User: The target is molybdopterin synthase catalytic subunit 1 from Actinomycetes.

Target sequence: MRDDGGVSSVHTQIRTSPLSVDELLALVADPAAGGTAVFLGTVRDHTPEAPGAEVTGLEYEAHPEAARRLHEVAEKVAADHDVIALAATHRVGPLQVGDAAVVVVASAAHRSAAFDACRALIDTLKREVPIWKREGFADGSHNWVGV

Starting nanobody, numbered sequentially along its chain: QVQLQESGGGLVMTGGSLRLSCAVSGRTSSTASVAWFRQAPGKEREFVSGMRWNVRFTYSADSVKDRFTISRDKTKNTVYLQMNSLKPEDTAVYYCAANLDPYYDNYYDPNYYDYWGQGTQVTVSS

Expert: Every structure and binding outcome here comes from computation, not measurement.

User: Suppose the binder has tyrosine in place of Arg52 and isoleucine in place of Asn54. Does it bind more poorly?

Expert: Yes, far more poorly in the prediction. In CDR2, Arg52 forms a salt bridge with target Glu23 and rests against Leu27, while Asn54 has no steady contact. The variant has no reliable pose. Losing the bridge may matter, but the mutations are not separated. The starting design remains the template, the best so far, on which new mutations are made.

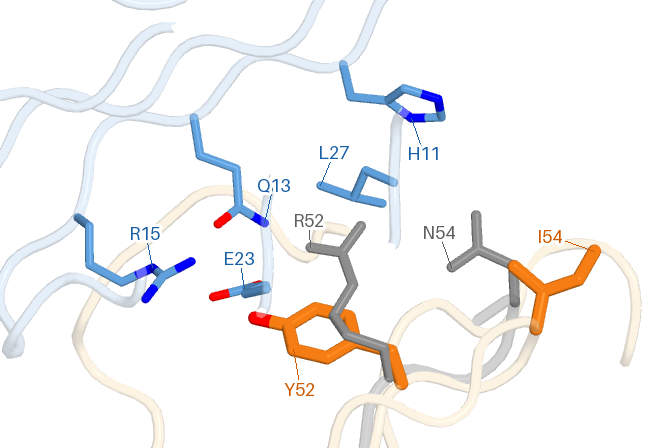
Tyrosine and isoleucine in place of Arg52 and Asn54 near target Arg15, Glu23 and Leu27, with old side chains gray, new ones orange and target residues blue. In every panel, a dashed line is a polar contact in that particular model; only those that persist from model to model count as bonds in the text.

User: Is the binder worse than the template with glutamate in place of Asp101 and aspartate in place of Tyr108?

Expert: Yes, it is predicted to bind far worse. In CDR3, Asp101 makes no consistent contact, whereas Tyr108 lies against target Ser17. No dependable pose emerges. Trading a ring for a short, charged group could cost packing, though either mutation may be responsible.

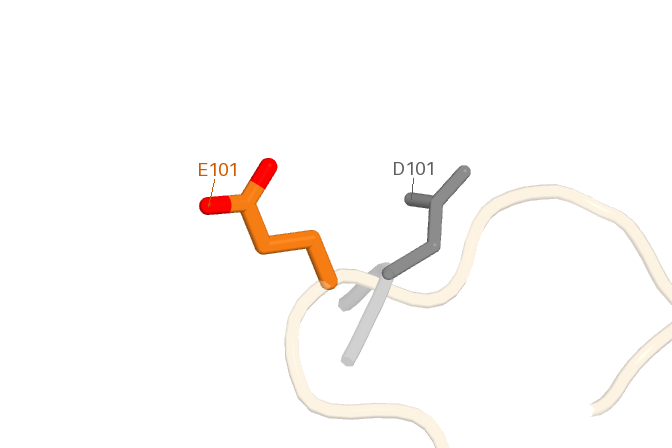
Glutamate in place of Asp101, with no target residue near enough to draw.

User: Is binding lower or higher with arginine in place of Tyr107?

Expert: Much lower, as modelled. This CDR3 tyrosine packs against and hydrogen-bonds to target Arg15 and Glu23. With arginine, the binder cannot be placed confidently, perhaps because a positive charge suits the neighbourhood of Arg15 poorly.

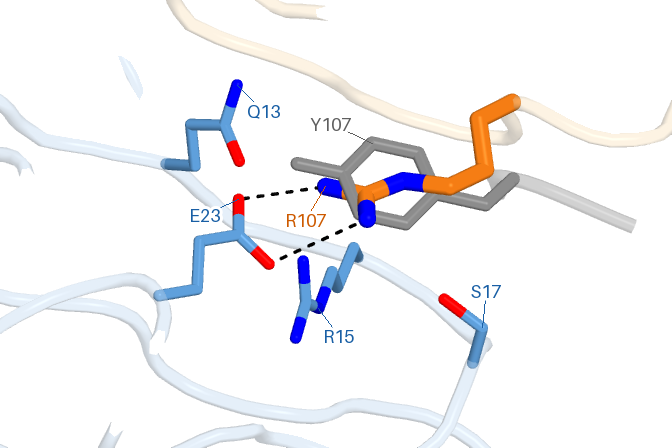
Arginine in place of Tyr107, with target Gln13, Arg15, Ser17 and Glu23.

User: How do tyrosine in place of Phe57 and phenylalanine in place of Tyr108 alter recognition of the target?

Expert: Predicted recognition improves greatly. In CDR2, Phe57 touches target Ser20, Asp22 and Glu23. Tyr57 packs against Arg15, Ser20 and Glu23 and, now carrying a hydroxyl, hydrogen-bonds to Ser17 and the Pro18 backbone. Binder Phe108 keeps the contact with target Ser17 and adds Thr16.

Binder Tyr59 also gains packing against target Ser17 and Pro18, though some contacts go, including binder Pro102's backbone hydrogen bond to target Gln13. This design alone cannot divide the credit, and both mutations enter the template.

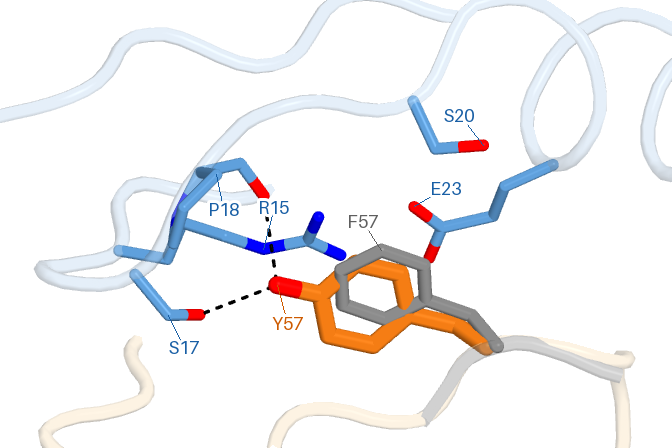
Tyrosine in place of Phe57, with target Arg15, Ser17, Pro18, Ser20 and Glu23.

User: Is the variant with asparagine in place of Asp105 and serine in place of Asn106 a poorer binder than the template?

Expert: Yes, it is expected to be much poorer. In CDR3, the Asp105 backbone hydrogen-bonds to the target backbone at Ile14 and Thr16, and Asn106 hydrogen-bonds to Thr16. The variant's pose is uncertain. Asparagine could in principle keep the backbone pairing, so the cause is unclear.

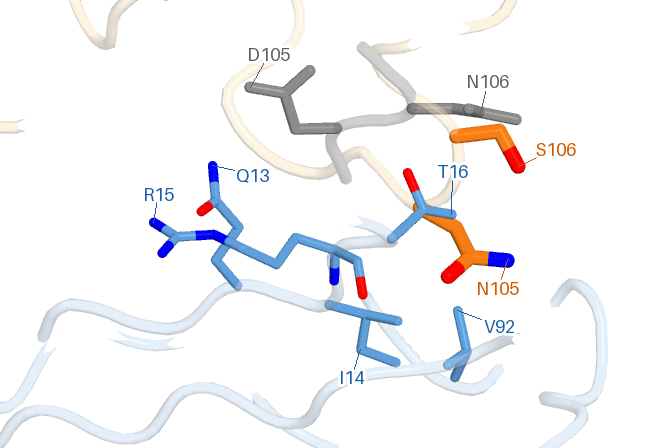
Asparagine and serine in place of Asp105 and Asn106, with target Gln13, Ile14, Arg15 and Thr16.

User: Suppose threonine stands in place of Tyr104 and serine in place of Asp105. Does binding suffer?

Expert: Yes, predicted binding falls steeply. Tyr104 in CDR3 leans on target Ile14, beside the backbone pairing made by Asp105. No convincing pose remains. Threonine may cover the hydrophobic isoleucine less well than a ring does, but its effect cannot be told from serine's.

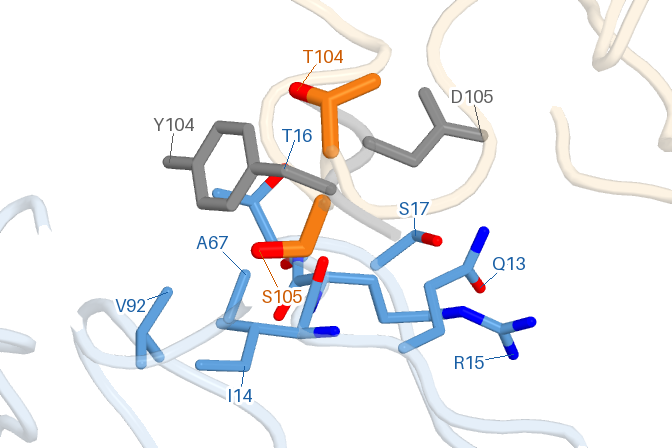
Threonine and serine in place of Tyr104 and Asp105, with target residues including Ile14, Thr16, Ala67 and Val92.

User: Does arginine in place of Tyr107 make the current template a worse binder?

Expert: Yes, far worse by the prediction. Here Tyr107 only grazes target Thr16 and Ser17. Arginine contacts Ser17 and forms a salt bridge with Glu23, but sits near the positive Arg15. Meanwhile, binder Tyr57 loses its packing with target Arg15 and its hydrogen bond to Ser17, gaining one to Ser20. Repulsion and this rearrangement plausibly outweigh the bridge.

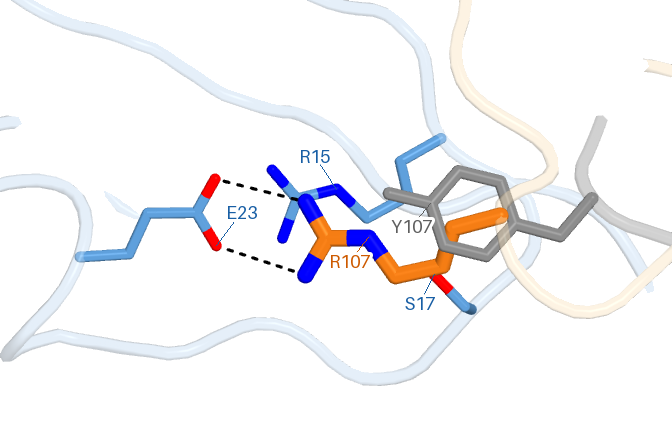
Arginine in place of Tyr107, with target Arg15, Ser17 and Glu23.

User: Is binding lower or higher with alanine in place of Asn106?

Expert: Higher, as computed. Asn106 packs against and hydrogen-bonds to target Thr16, which alanine hardly reaches. However, binder Tyr107 gains a backbone hydrogen bond to Thr16 and packing with Ser17, and binder Tyr57 gains a hydrogen bond to target Arg15. The smaller side chain may let its neighbours settle more closely. Ala106 joins the template.

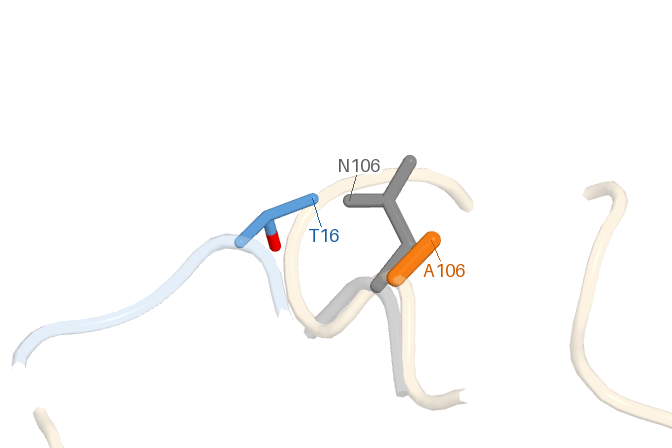
Alanine in place of Asn106, with target Thr16.

User: How does phenylalanine in place of Tyr57 alter recognition?

Expert: Modelled recognition worsens sharply. Tyr57 hydrogen-bonds to target Arg15, Ser17 and the Pro18 backbone, and the reversion leaves no trustworthy pose. Only the hydroxyl is removed, which suggests that it anchors the ring on this polar patch.

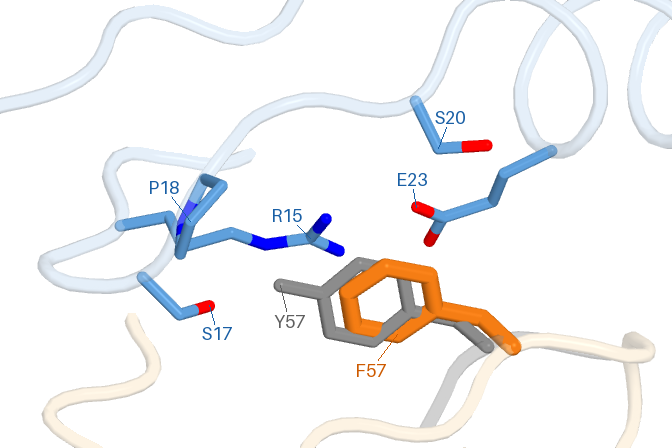
Phenylalanine in place of Tyr57, with target Arg15, Ser17, Pro18, Ser20 and Glu23.

User: With Ala106 present, is the variant with arginine in place of Tyr107 poorer than the template?

Expert: Yes, its predicted binding is far poorer. Tyr107 bonds through its backbone to target Thr16 and lies against Ser17. Arginine finds no steady contact, and the binder adopts a different pose. This again fits a position ill suited to positive charge.

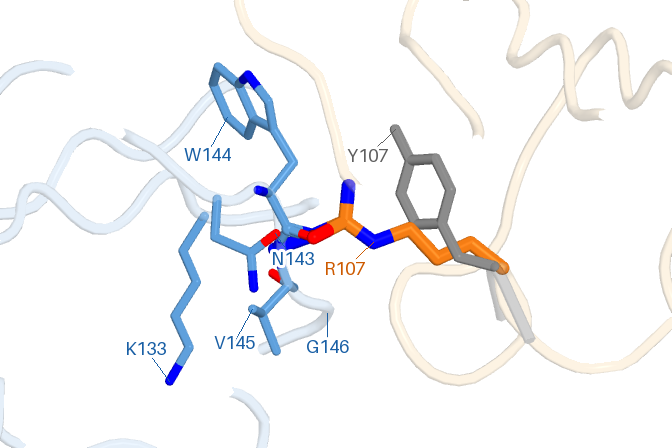
Arginine in place of Tyr107, with target Lys133, Asn143, Trp144, Val145 and Gly146.

User: Suppose tyrosine is present in place of Phe108. Does the binder become poorer?

Expert: Yes, much poorer in the model. Phe108 rests on target Thr16 and Ser17, and with tyrosine the placement becomes unreliable. The hydroxyl may be hard to accommodate in this template, although the starting design has a pose with it and the contacts do not show why.

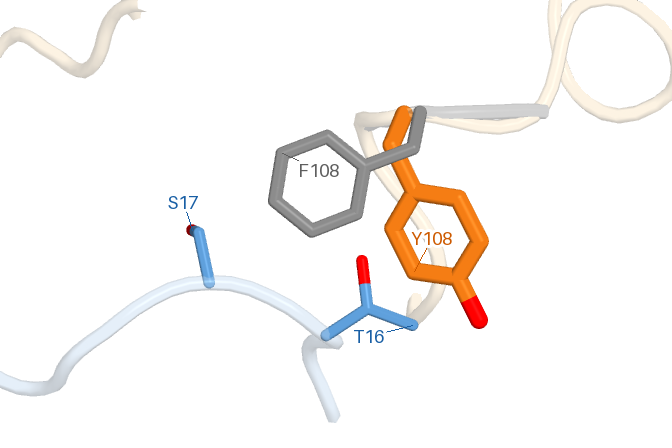
Tyrosine in place of Phe108, with target Thr16 and Ser17.

User: Is the binder worse than the template with aspartate in place of Asn54 and phenylalanine in place of Tyr57?

Expert: Yes, it is expected to bind far worse. Asn54 has no stable contact, and aspartate merely brushes target Leu27. Binder Phe57 still packs against target Arg15, Ser20 and Glu23, but lacks tyrosine's hydrogen bonds and its contact with Pro18. Given its effect alone, phenylalanine could account for the drop.

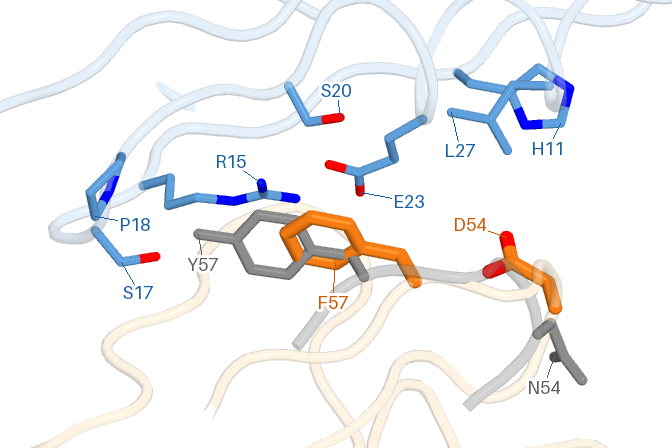
Aspartate and phenylalanine in place of Asn54 and Tyr57, with target residues including Arg15, Ser17, Pro18 and Leu27.

User: Is binding lower or higher with glutamate in place of Ala106?

Expert: Far lower, according to the prediction. Alanine only skims target Thr16, and glutamate yields no clear pose. A longer, charged side chain probably fits poorly between the binder's backbone bonds at positions 105 and 107.

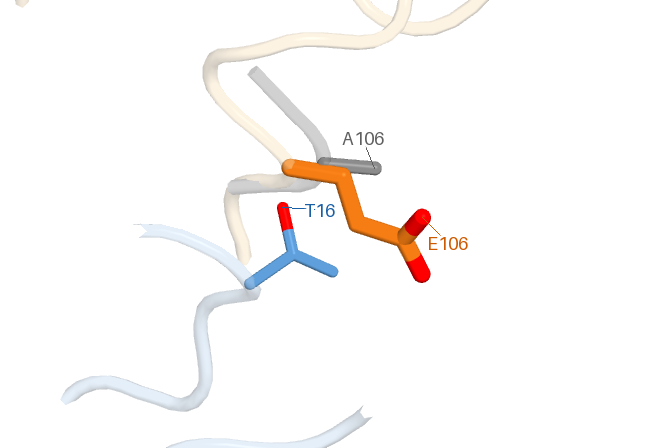
Glutamate in place of Ala106, with target Thr16.

User: How does valine in place of Tyr59 alter recognition?

Expert: Predicted recognition is essentially unchanged. Tyr59 in CDR2 touches target Ser17 and Pro18, while valine reaches only Ser17. Binder Tyr57 loses its hydrogen bond to target Arg15, and binder Tyr107 its contacts with Thr16 and Ser17. Those are the contacts gained with Ala106, so they may not fully explain its benefit. The template keeps Tyr59.

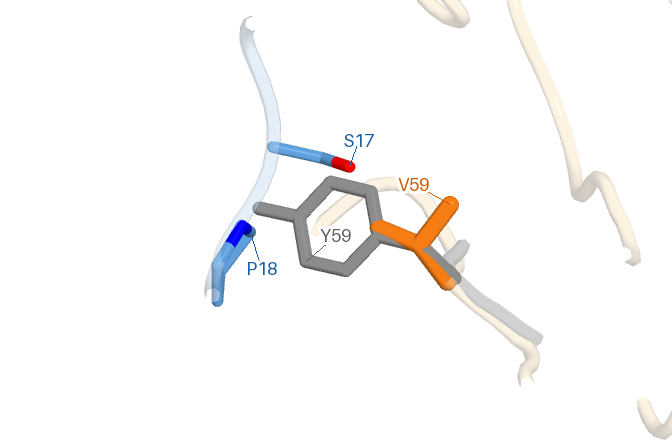
Valine in place of Tyr59, with target Ser17 and Pro18.

User: Is the variant with arginine in place of Asp105 a poorer binder than the template?

Expert: Yes, far poorer as computed. Asp105 pairs backbone to backbone with target Ile14 and Thr16, and arginine leaves the pose unresolved. Bulk or reversed charge might disturb the loop, but backbone contacts alone do not explain a preference for aspartate.

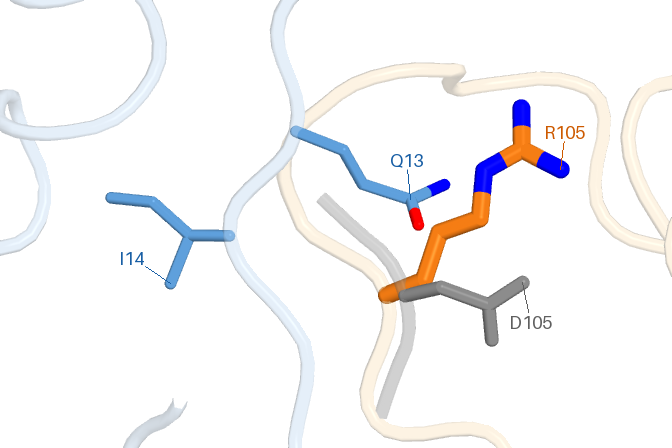
Arginine in place of Asp105, with target Gln13 and Ile14.

User: Suppose arginine sits in place of Val55. Does binding weaken?

Expert: Yes, it is predicted to weaken greatly. Val55 in CDR2 nestles against target Glu23 and Leu27. Arginine gives no reliable pose despite the nearby glutamate, suggesting that compact, nonpolar packing suits this spot better.

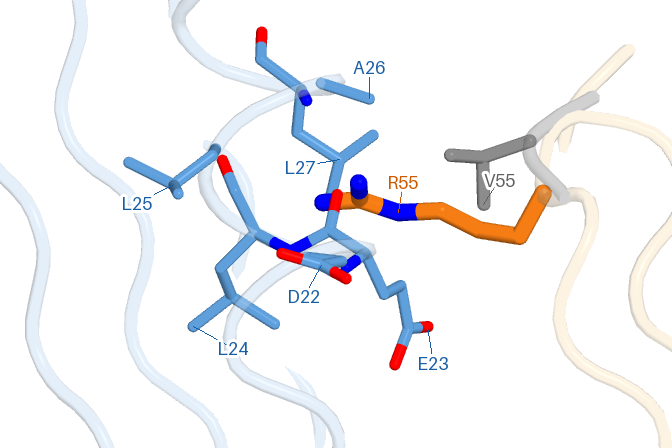
Arginine in place of Val55, with target residues Asp22 through Leu27.

User: Which design is best overall?

Expert: The one with tyrosine in place of Phe57, alanine in place of Asn106 and phenylalanine in place of Tyr108. It is predicted to bind far better than the start, with a confidently modelled interface.

Final sequence: QVQLQESGGGLVMTGGSLRLSCAVSGRTSSTASVAWFRQAPGKEREFVSGMRWNVRYTYSADSVKDRFTISRDKTKNTVYLQMNSLKPEDTAVYYCAANLDPYYDAYFDPNYYDYWGQGTQVTVSS

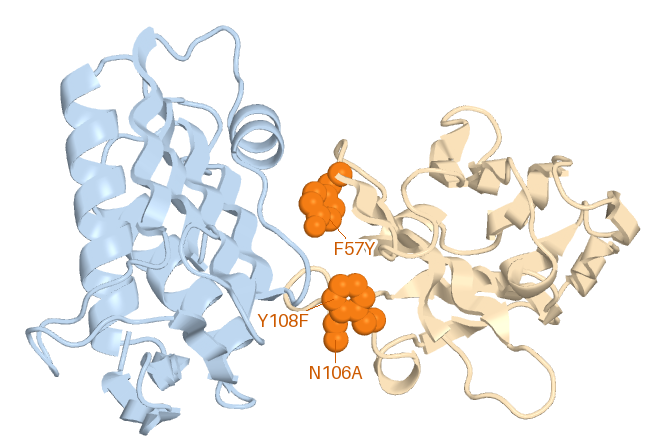
The final complex, with the target pale blue, the binder pale orange and side chains that differ from the start as orange spheres.

User: What does this target want from a binder?

Expert: The predictions favor a CDR3 whose backbone pairs with target Ile14 and Thr16 through Tyr103 and Asp105, with Tyr104 covering Ile14. Further along that loop, they prefer a small alanine at 106, tyrosine over arginine at 107, and phenylalanine at 108 against target Thr16 and Ser17.

In CDR2, they favor tyrosine at 57, offering both a ring for packing and a hydroxyl for target Arg15, Ser17 and Pro18. A compact Val55 suits target Leu27, and Arg52 supplies a salt bridge to target Glu23. Binder position 59 tolerates valine, while the evidence for Arg52 and Tyr104 comes only from paired mutations.

The predictions disfavor arginine at binder positions 55, 105 and 107, glutamate at 106, removing the hydroxyl at 57 and restoring it at 108.